Scientist: The target is large ribosomal subunit protein uL10 from Desulfotalea psychrophila: MNRDDKAALVSQLNDSFGRAKLSVVADYCGLKVSELQQIRIELKGCDSEIRVAKNTLLKRAADGTGTAVLADDFTGTTAVITSYSDPVGPAKVLTQFAGGHEKFVIRSAALEGEKIGVDRLEALAKLPSREVLLGQLLSTWNNVPTGLVRVLSGVPRTFVYGLQALKDQKEQEGK

The starting nanobody, numbered sequentially along its chain, is: EVQLVESGGGLVQAGGSLRLSCVASGIISDDLLMAWYRQPPGNERDWVATIFDDNTDYADSVKGRFTVSRDNAKNTLYLQMNSLEPEDTATYYCWDFFFDIWGQGTLVTVSS

Folding the sequences together gives this model.
Amino acid sequence: MNRDDKAALVSQLNDSFGRAKLSVVADYCGLKVSELQQIRIELKGCDSEIRVAKNTLLKRAADGTGTAVLADDFTGTTAVITSYSDPVGPAKVLTQFAGGHEKFVIRSAALEGEKIGVDRLEALAKLPSREVLLGQLLSTWNNVPTGLVRVLSGVPRTFVYGLQALKDQKEQEGK
Amino acid sequence: EVQLVESGGGLVQAGGSLRLSCVASGIISDDLLMAWYRQPPGNERDWVATIFDDNTDYADSVKGRFTVSRDNAKNTLYLQMNSLEPEDTATYYCWDFFFDIWGQGTLVTVSS
Repeated sequence: MNRDDKAALVSQLNDSFGRAKLSVVADYCGLKVSELQQIRIELKGCDSEIRVAKNTLLKRAADGTGTAVLADDFTGTTAVITSYSDPVGPAKVLTQFAGGHEKFVIRSAALEGEKIGVDRLEALAKLPSREVLLGQLLSTWNNVPTGLVRVLSGVPRTFVYGLQALKDQKEQEGK
Repeated sequence: EVQLVESGGGLVQAGGSLRLSCVASGIISDDLLMAWYRQPPGNERDWVATIFDDNTDYADSVKGRFTVSRDNAKNTLYLQMNSLEPEDTATYYCWDFFFDIWGQGTLVTVSS
């Protein structure tokens, strides 16, 4: 195996992880290649990529990036998804795909360098798109809820984290 | 620049064997998921076999007859095709998942 070829792969992955706003680690054990192609096509529609490589390369590439918080999850049959723009789209695609394909199991994600679990990724997937939120804002100028404004303005991870904590508490009570 | 080049196709009688090769430039093959696909005349590309690390998987129609393997020192992926049938007639493509690139294909014709 050529060291220079591995370094080139690591460099490409590191660039992707450095640009990514959302990184997701998933297990794809037993998934058909046609299903991997299906999810790749859907992810391209929301400025996202899915990659498969040996876990040692993934760990090296994640170093020094926001994806580094996921390093302990690079084990077994690992696929990595990187998203470079609005994370709501890829969150919807991934959670819907995992719901329809039991062999595709989301392990964890990193949202702008903060490690989040599957429940928080699912909560992110339920947020309205920026286009829908902007349309709602235009129709109700003086009554925009504080949470809606914070989503539209791209508010810090702390606000999104707070919404996830409330959702998790509600789910525990209803289960 | 990453490129895939297939070779080894040709005309063979039913029951015969062929070995296809896919030479990869700039790819570390044992670290990447690679596959063989085939496109029968007038049809869509069908998955044939996949290799990642030491794990292989095959389409039901070729199990027991086809074997995928690779030589990392030569950056070459192989498809050994035995007990060929006329329905195996197709253009065979090598594909890499990481780079999402295809080779040009190599034609296999199996005569009855």

Colleague: Every structure and effect here comes from a prediction model, and no binding has been measured.

Scientist: What does G26F do in CDR1?

Colleague: It leaves predicted binding about the same, so we keep the starting design as the baseline. Gly26 only grazes the target's Asp5, and the phenylalanine finds no lasting partner. The binder's Ile27 gains contact with target Met1 and Asp5, while its Asp31 loses a salt bridge and a backbone hydrogen bond to target Lys54. Those changes may offset each other.

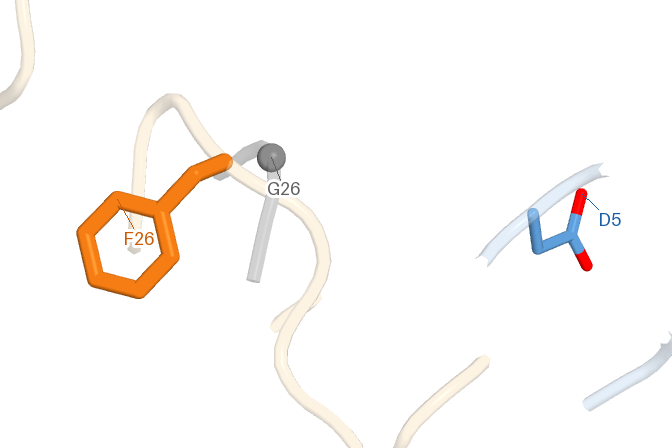
G26F near target Asp5, with the old side chain in gray, the new one in orange and target residues in blue. Dashes in these pictures mark polar contacts in a single prediction; the discussion ignores those that don't recur across predictions.

Scientist: And L33S, also in CDR1?

Colleague: That mutant is predicted to bind much more weakly. Leu33 rests against the target's Val52, and with serine the model cannot place the binder reliably. A small polar side chain probably leaves that hydrophobic surface poorly covered.

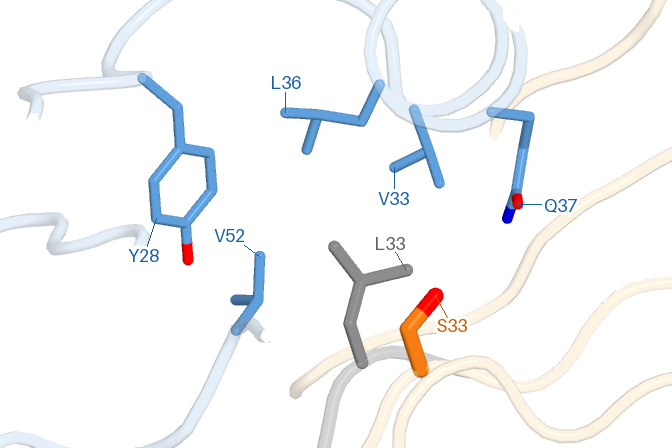
L33S with target Tyr28, Val33, Leu36, Gln37 and Val52.

Scientist: What about I28N in the same loop?

Colleague: It is predicted to bind much more tightly and becomes the baseline. Ile28 lies against target Met1, Asp5 and Lys6, whereas asparagine just brushes Asp5. The binder's Phe98 gains contact with target Gln12, but its Leu32 leaves target Leu9, and its Asp31 loses both packing and the backbone hydrogen bond with Lys54. A polar residue may suit the charged surroundings better, though the contacts alone don't explain so large a gain.

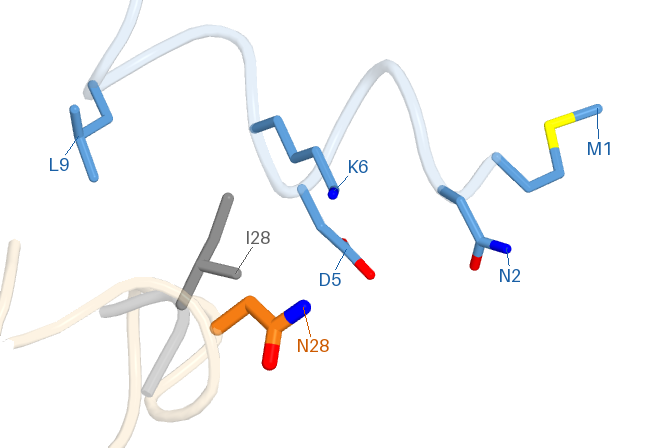
I28N beside target Met1, Asn2, Asp5, Lys6 and Leu9.

Scientist: How does F97L fare in CDR3?

Colleague: Predicted binding is far weaker. Phe97 sits against the target's Leu36, Arg40, Ile50, Arg51 and Val52, and its backbone hydrogen-bonds to Arg40. With leucine, no dependable complex emerges. Leucine is hydrophobic too, so the site seems to need the ring's size and flat shape.

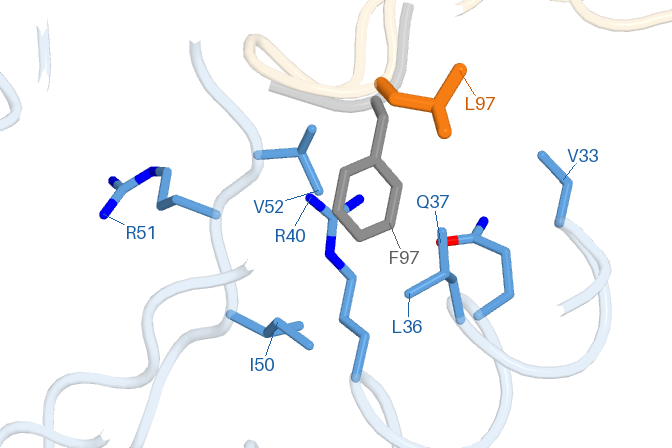
F97L overlaid on the earlier design's pose, with target Leu36, Arg40, Ile50, Arg51 and Val52.

Scientist: What happens with I27W in CDR1?

Colleague: This mutant is expected to bind much more weakly. Ile27 contacts the target's helical Leu9, but tryptophan only skims Asp5. The binder's Asp30 also loses its salt bridge to target Lys54, and its Asp31 trades packing on target Leu57 for packing on Lys54. The bulky ring may be pushing the loop out of position.

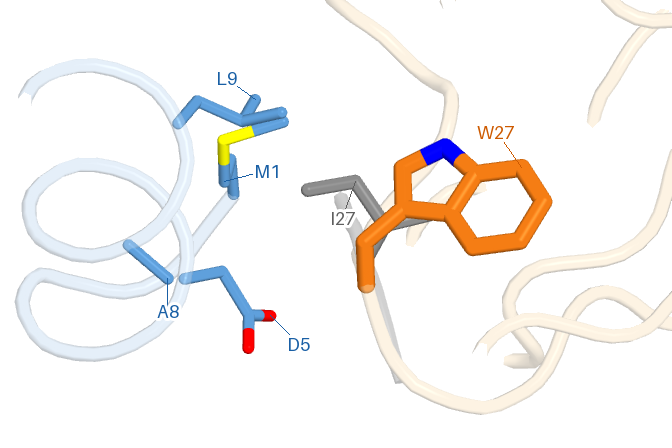
I27W near target Met1, Asp5, Ala8 and Leu9.

Scientist: And I27V?

Colleague: Valine is predicted to bind more tightly, so it joins I28N in the baseline. It touches target Leu9 more lightly than isoleucine does and grazes Asp5, while the binder's Asn28 now settles against target Met1. Taken with the tryptophan result, this suggests that a compact side chain lets the loop sit better against the helix.

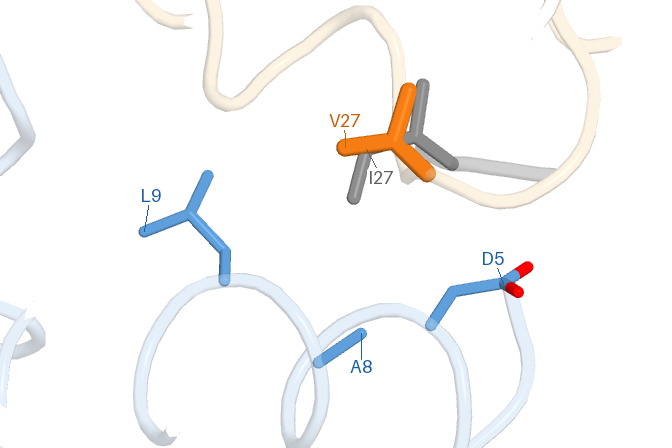
I27V next to target Asp5, Ala8 and Leu9.

Scientist: What does T50W do in CDR2?

Colleague: The model predicts much weaker binding. Thr50 hardly reaches the target's Val33, whereas tryptophan presses against both that residue and target Tyr28. However, the salt bridge between binder Asp57 and target Lys32 disappears. The ring may crowd this part of the interface, costing more than its extra contact returns.

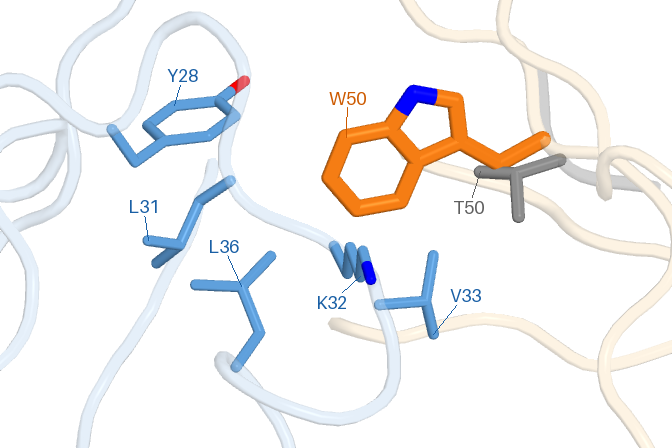
T50W with target Tyr28, Leu31, Lys32, Val33 and Leu36.

Scientist: What about L33Y in CDR1?

Colleague: That one is predicted to bind more tightly, and we carry it into the baseline. At this stage Leu33 makes only glancing contact with the target's Tyr28, Val33, Leu36 and Val52. Tyrosine packs properly against the last three, and the binder's Phe99 gains contact with target Leu9. The longer aromatic side chain appears to fill space that leucine leaves open.

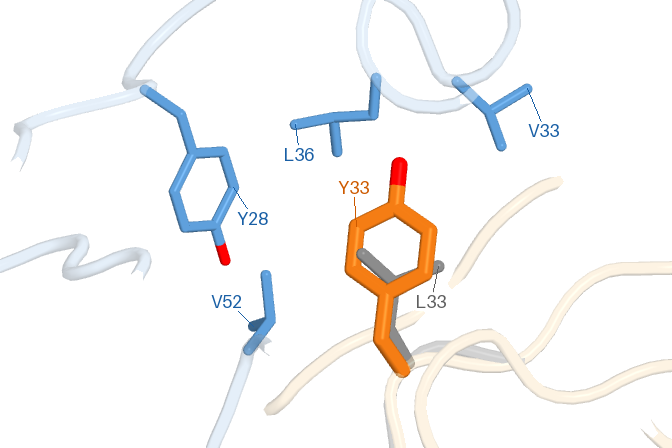
L33Y among target Tyr28, Val33, Leu36 and Val52.

Scientist: Then how does Y33V compare?

Colleague: It is predicted to bind far more weakly. Where tyrosine spans the target's Val33, Leu36 and Val52, valine gives no trustworthy binding arrangement. It is hydrophobic, but probably too short to cover that patch.

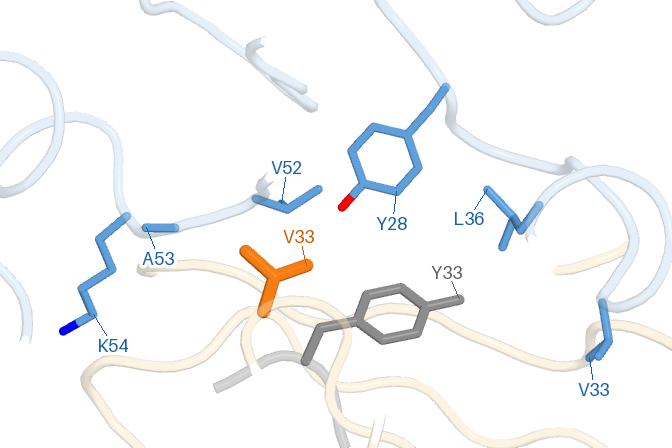
Y33V with target Tyr28, Val33, Leu36, Val52, Ala53 and Lys54.

Scientist: What is the effect of D100L in CDR3?

Colleague: Much weaker binding is predicted. Asp100 forms salt bridges with Arg40 and Lys44, which lie one turn apart on a target helix. Leucine cannot pair with either positive charge, which is a likely reason the model no longer settles on a complex.

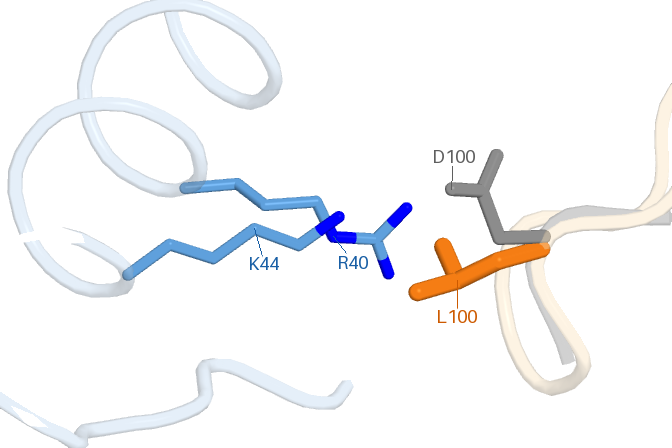
D100L superimposed on the earlier design's pose, beside target Arg40 and Lys44.

Scientist: And F52V in CDR2?

Colleague: The mutant is expected to bind far more weakly. The binder's Phe52 lies across Val52, Ala53 and Lys54 in a target loop, and with valine its placement becomes uncertain. A broad ring can cover several residues, including the hydrocarbon part of a lysine, and valine presumably lacks that reach.

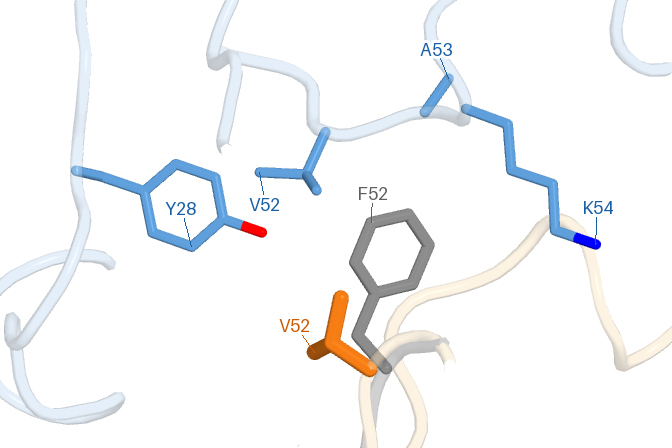
F52V laid onto the earlier design's pose, with target Tyr28, Val52, Ala53 and Lys54.

Scientist: How about F99L in CDR3?

Colleague: With leucine there, the binder is predicted to bind much more weakly. Phe99 leans on Leu9 and Gln12 in the target's N-terminal helix, and the mutant has no reliable docked position. The ring may supply packing that leucine cannot match, or it may help hold CDR3 in shape.

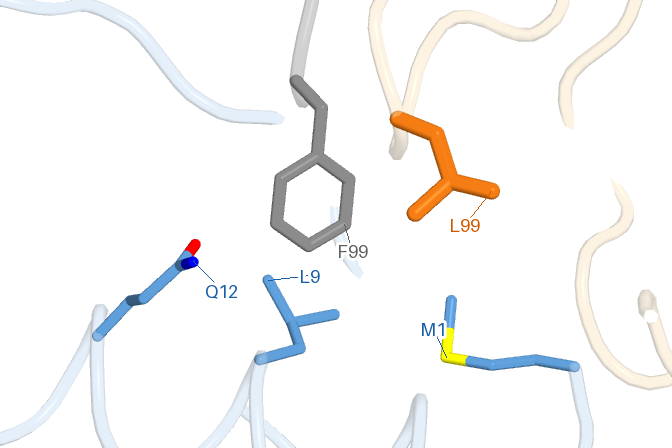
F99L near target Met1, Leu9 and Gln12.

Scientist: What does D31S do in CDR1?

Colleague: It sharply weakens predicted binding. Asp31 makes a salt bridge with the target's Lys54 and rests against target Leu57, while serine leaves the model unsure where the binder sits. Serine is polar but uncharged, so losing the ion pair is a plausible cause.

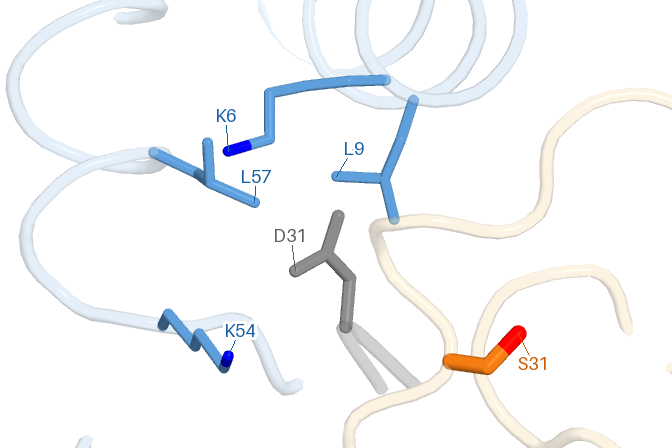
D31S overlaid on the earlier design's pose, with target Lys6, Leu9, Lys54 and Leu57.

Scientist: And D31V?

Colleague: Valine is also predicted to bind much more weakly, again without a convincing complex. It could in principle pack against target Leu57, but it offers Lys54 no charge. Since neither a polar nor a hydrophobic replacement substitutes for aspartate, the carboxylate probably matters here.

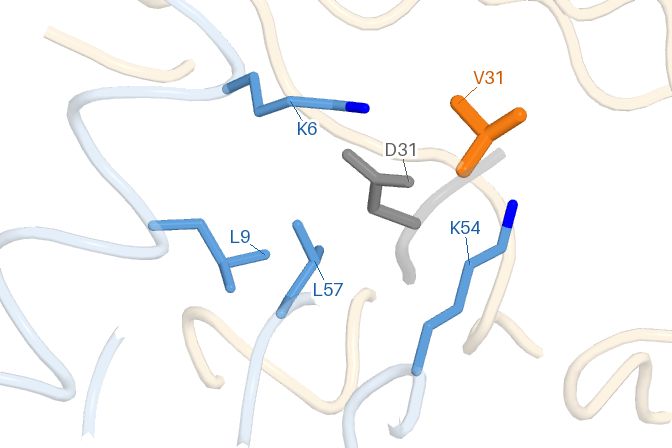
D31V superimposed on the earlier design's pose, with target Lys6, Leu9, Lys54 and Leu57.

Scientist: What does F97L do on the present baseline?

Colleague: Here too it is predicted to bind far more weakly. This time a complex forms, and leucine keeps target Arg40 and Val52 but loses Leu36, Ile50, Arg51 and the backbone hydrogen bond. The binder's Trp95 comes away from target Val33, and its Asp57 no longer pairs with target Lys32. A new salt bridge from binder Asp31 to target Lys6 doesn't compensate. The phenylalanine seems to steady the interface beyond its own site.

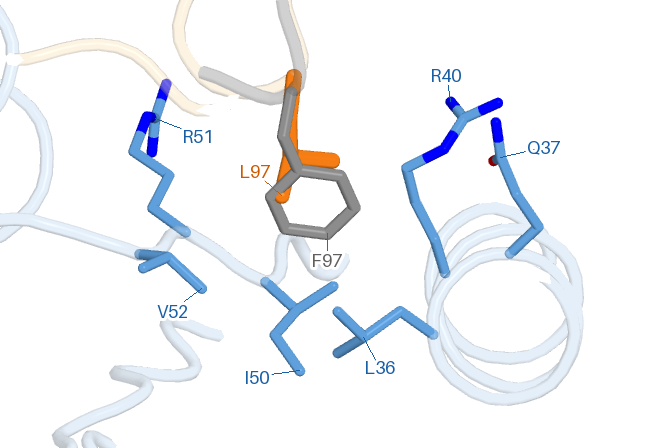
F97L with target Leu36, Gln37, Arg40, Ile50, Arg51 and Val52.

Scientist: What about its neighbor, with F98L?

Colleague: The prediction is much weaker binding. Phe98 reaches from Leu9, Gln12 and Leu13 on the target's helix to Arg51 on a strand. With leucine, the model finds no well-defined complex, perhaps because the smaller side chain cannot bridge the two.

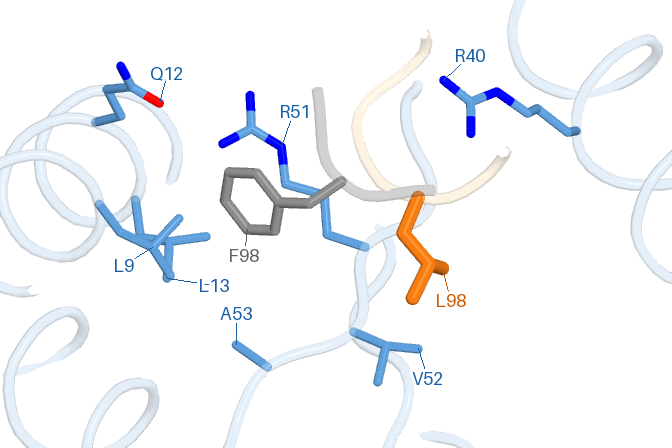
F98L among target Leu9, Gln12, Leu13, Arg40, Arg51, Val52 and Ala53.

Scientist: And Y33S in CDR1?

Colleague: That mutant is predicted to bind much more weakly as well. Tyrosine's packing on target Val33, Leu36 and Val52 gives way to an unresolved binding position. Serine keeps a hydroxyl but has no ring, and together with the leucine and valine results, this suggests that the position rewards reach and hydrophobic surface.

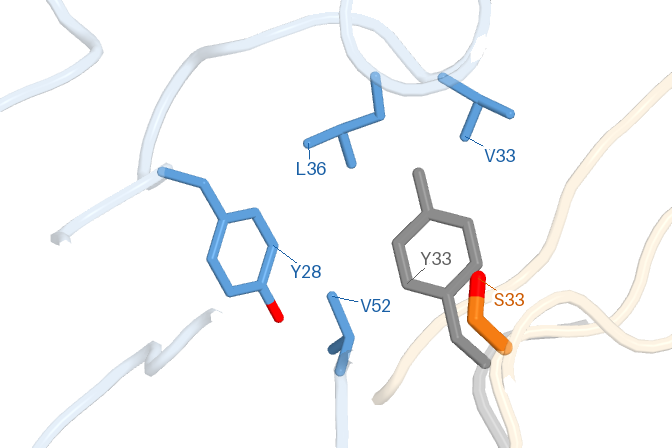
Y33S with target Tyr28, Val33, Leu36 and Val52.

Scientist: Which design comes out best overall?

Colleague: The one carrying I27V/I28N/L33Y, all in CDR1. It is predicted to bind much more tightly than the starting nanobody, with a confidently modelled interface. Its sequence is: EVQLVESGGGLVQAGGSLRLSCVASGVNSDDLYMAWYRQPPGNERDWVATIFDDNTDYADSVKGRFTVSRDNAKNTLYLQMNSLEPEDTATYYCWDFFFDIWGQGTLVTVSS

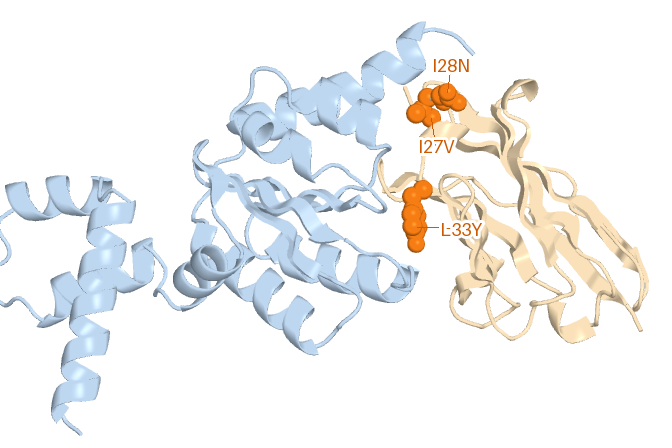
The whole final complex, with the target in pale blue, the binder in pale orange and the side chains changed by I27V/I28N/L33Y as orange spheres.

Scientist: So what does this target want from a binder?

Colleague: The predictions favor aromatic side chains across its hydrophobic surface. The binder's Tyr33 and Phe97 share the patch around target Leu36 and Val52, its Phe52 covers the loop from target Val52 to Lys54, and its Phe98 and Phe99 meet the helix at Leu9 and Gln12. Binder Trp47 and Trp95 add contact with target Val33, though neither is tested by mutation.

They also favor acidic residues opposite the target's positive charges: binder Asp31 facing Lys54, and Asp100 facing Arg40 and Lys44. The binder's Asp30 and Asp57 form further salt bridges, to target Lys54 and Lys32, but are likewise untested. Near the target's N-terminus, a compact valine at binder position 27 and a polar asparagine at 28 do best among the residues tried.

The changes to avoid, on these predictions, are shrinking the aromatics at binder positions 33, 52 and 97 to 99, removing the charge at 31 or 100, and putting tryptophan at 27 or 50. Added bulk appears to help only where it fills a gap without disturbing the neighboring salt bridges.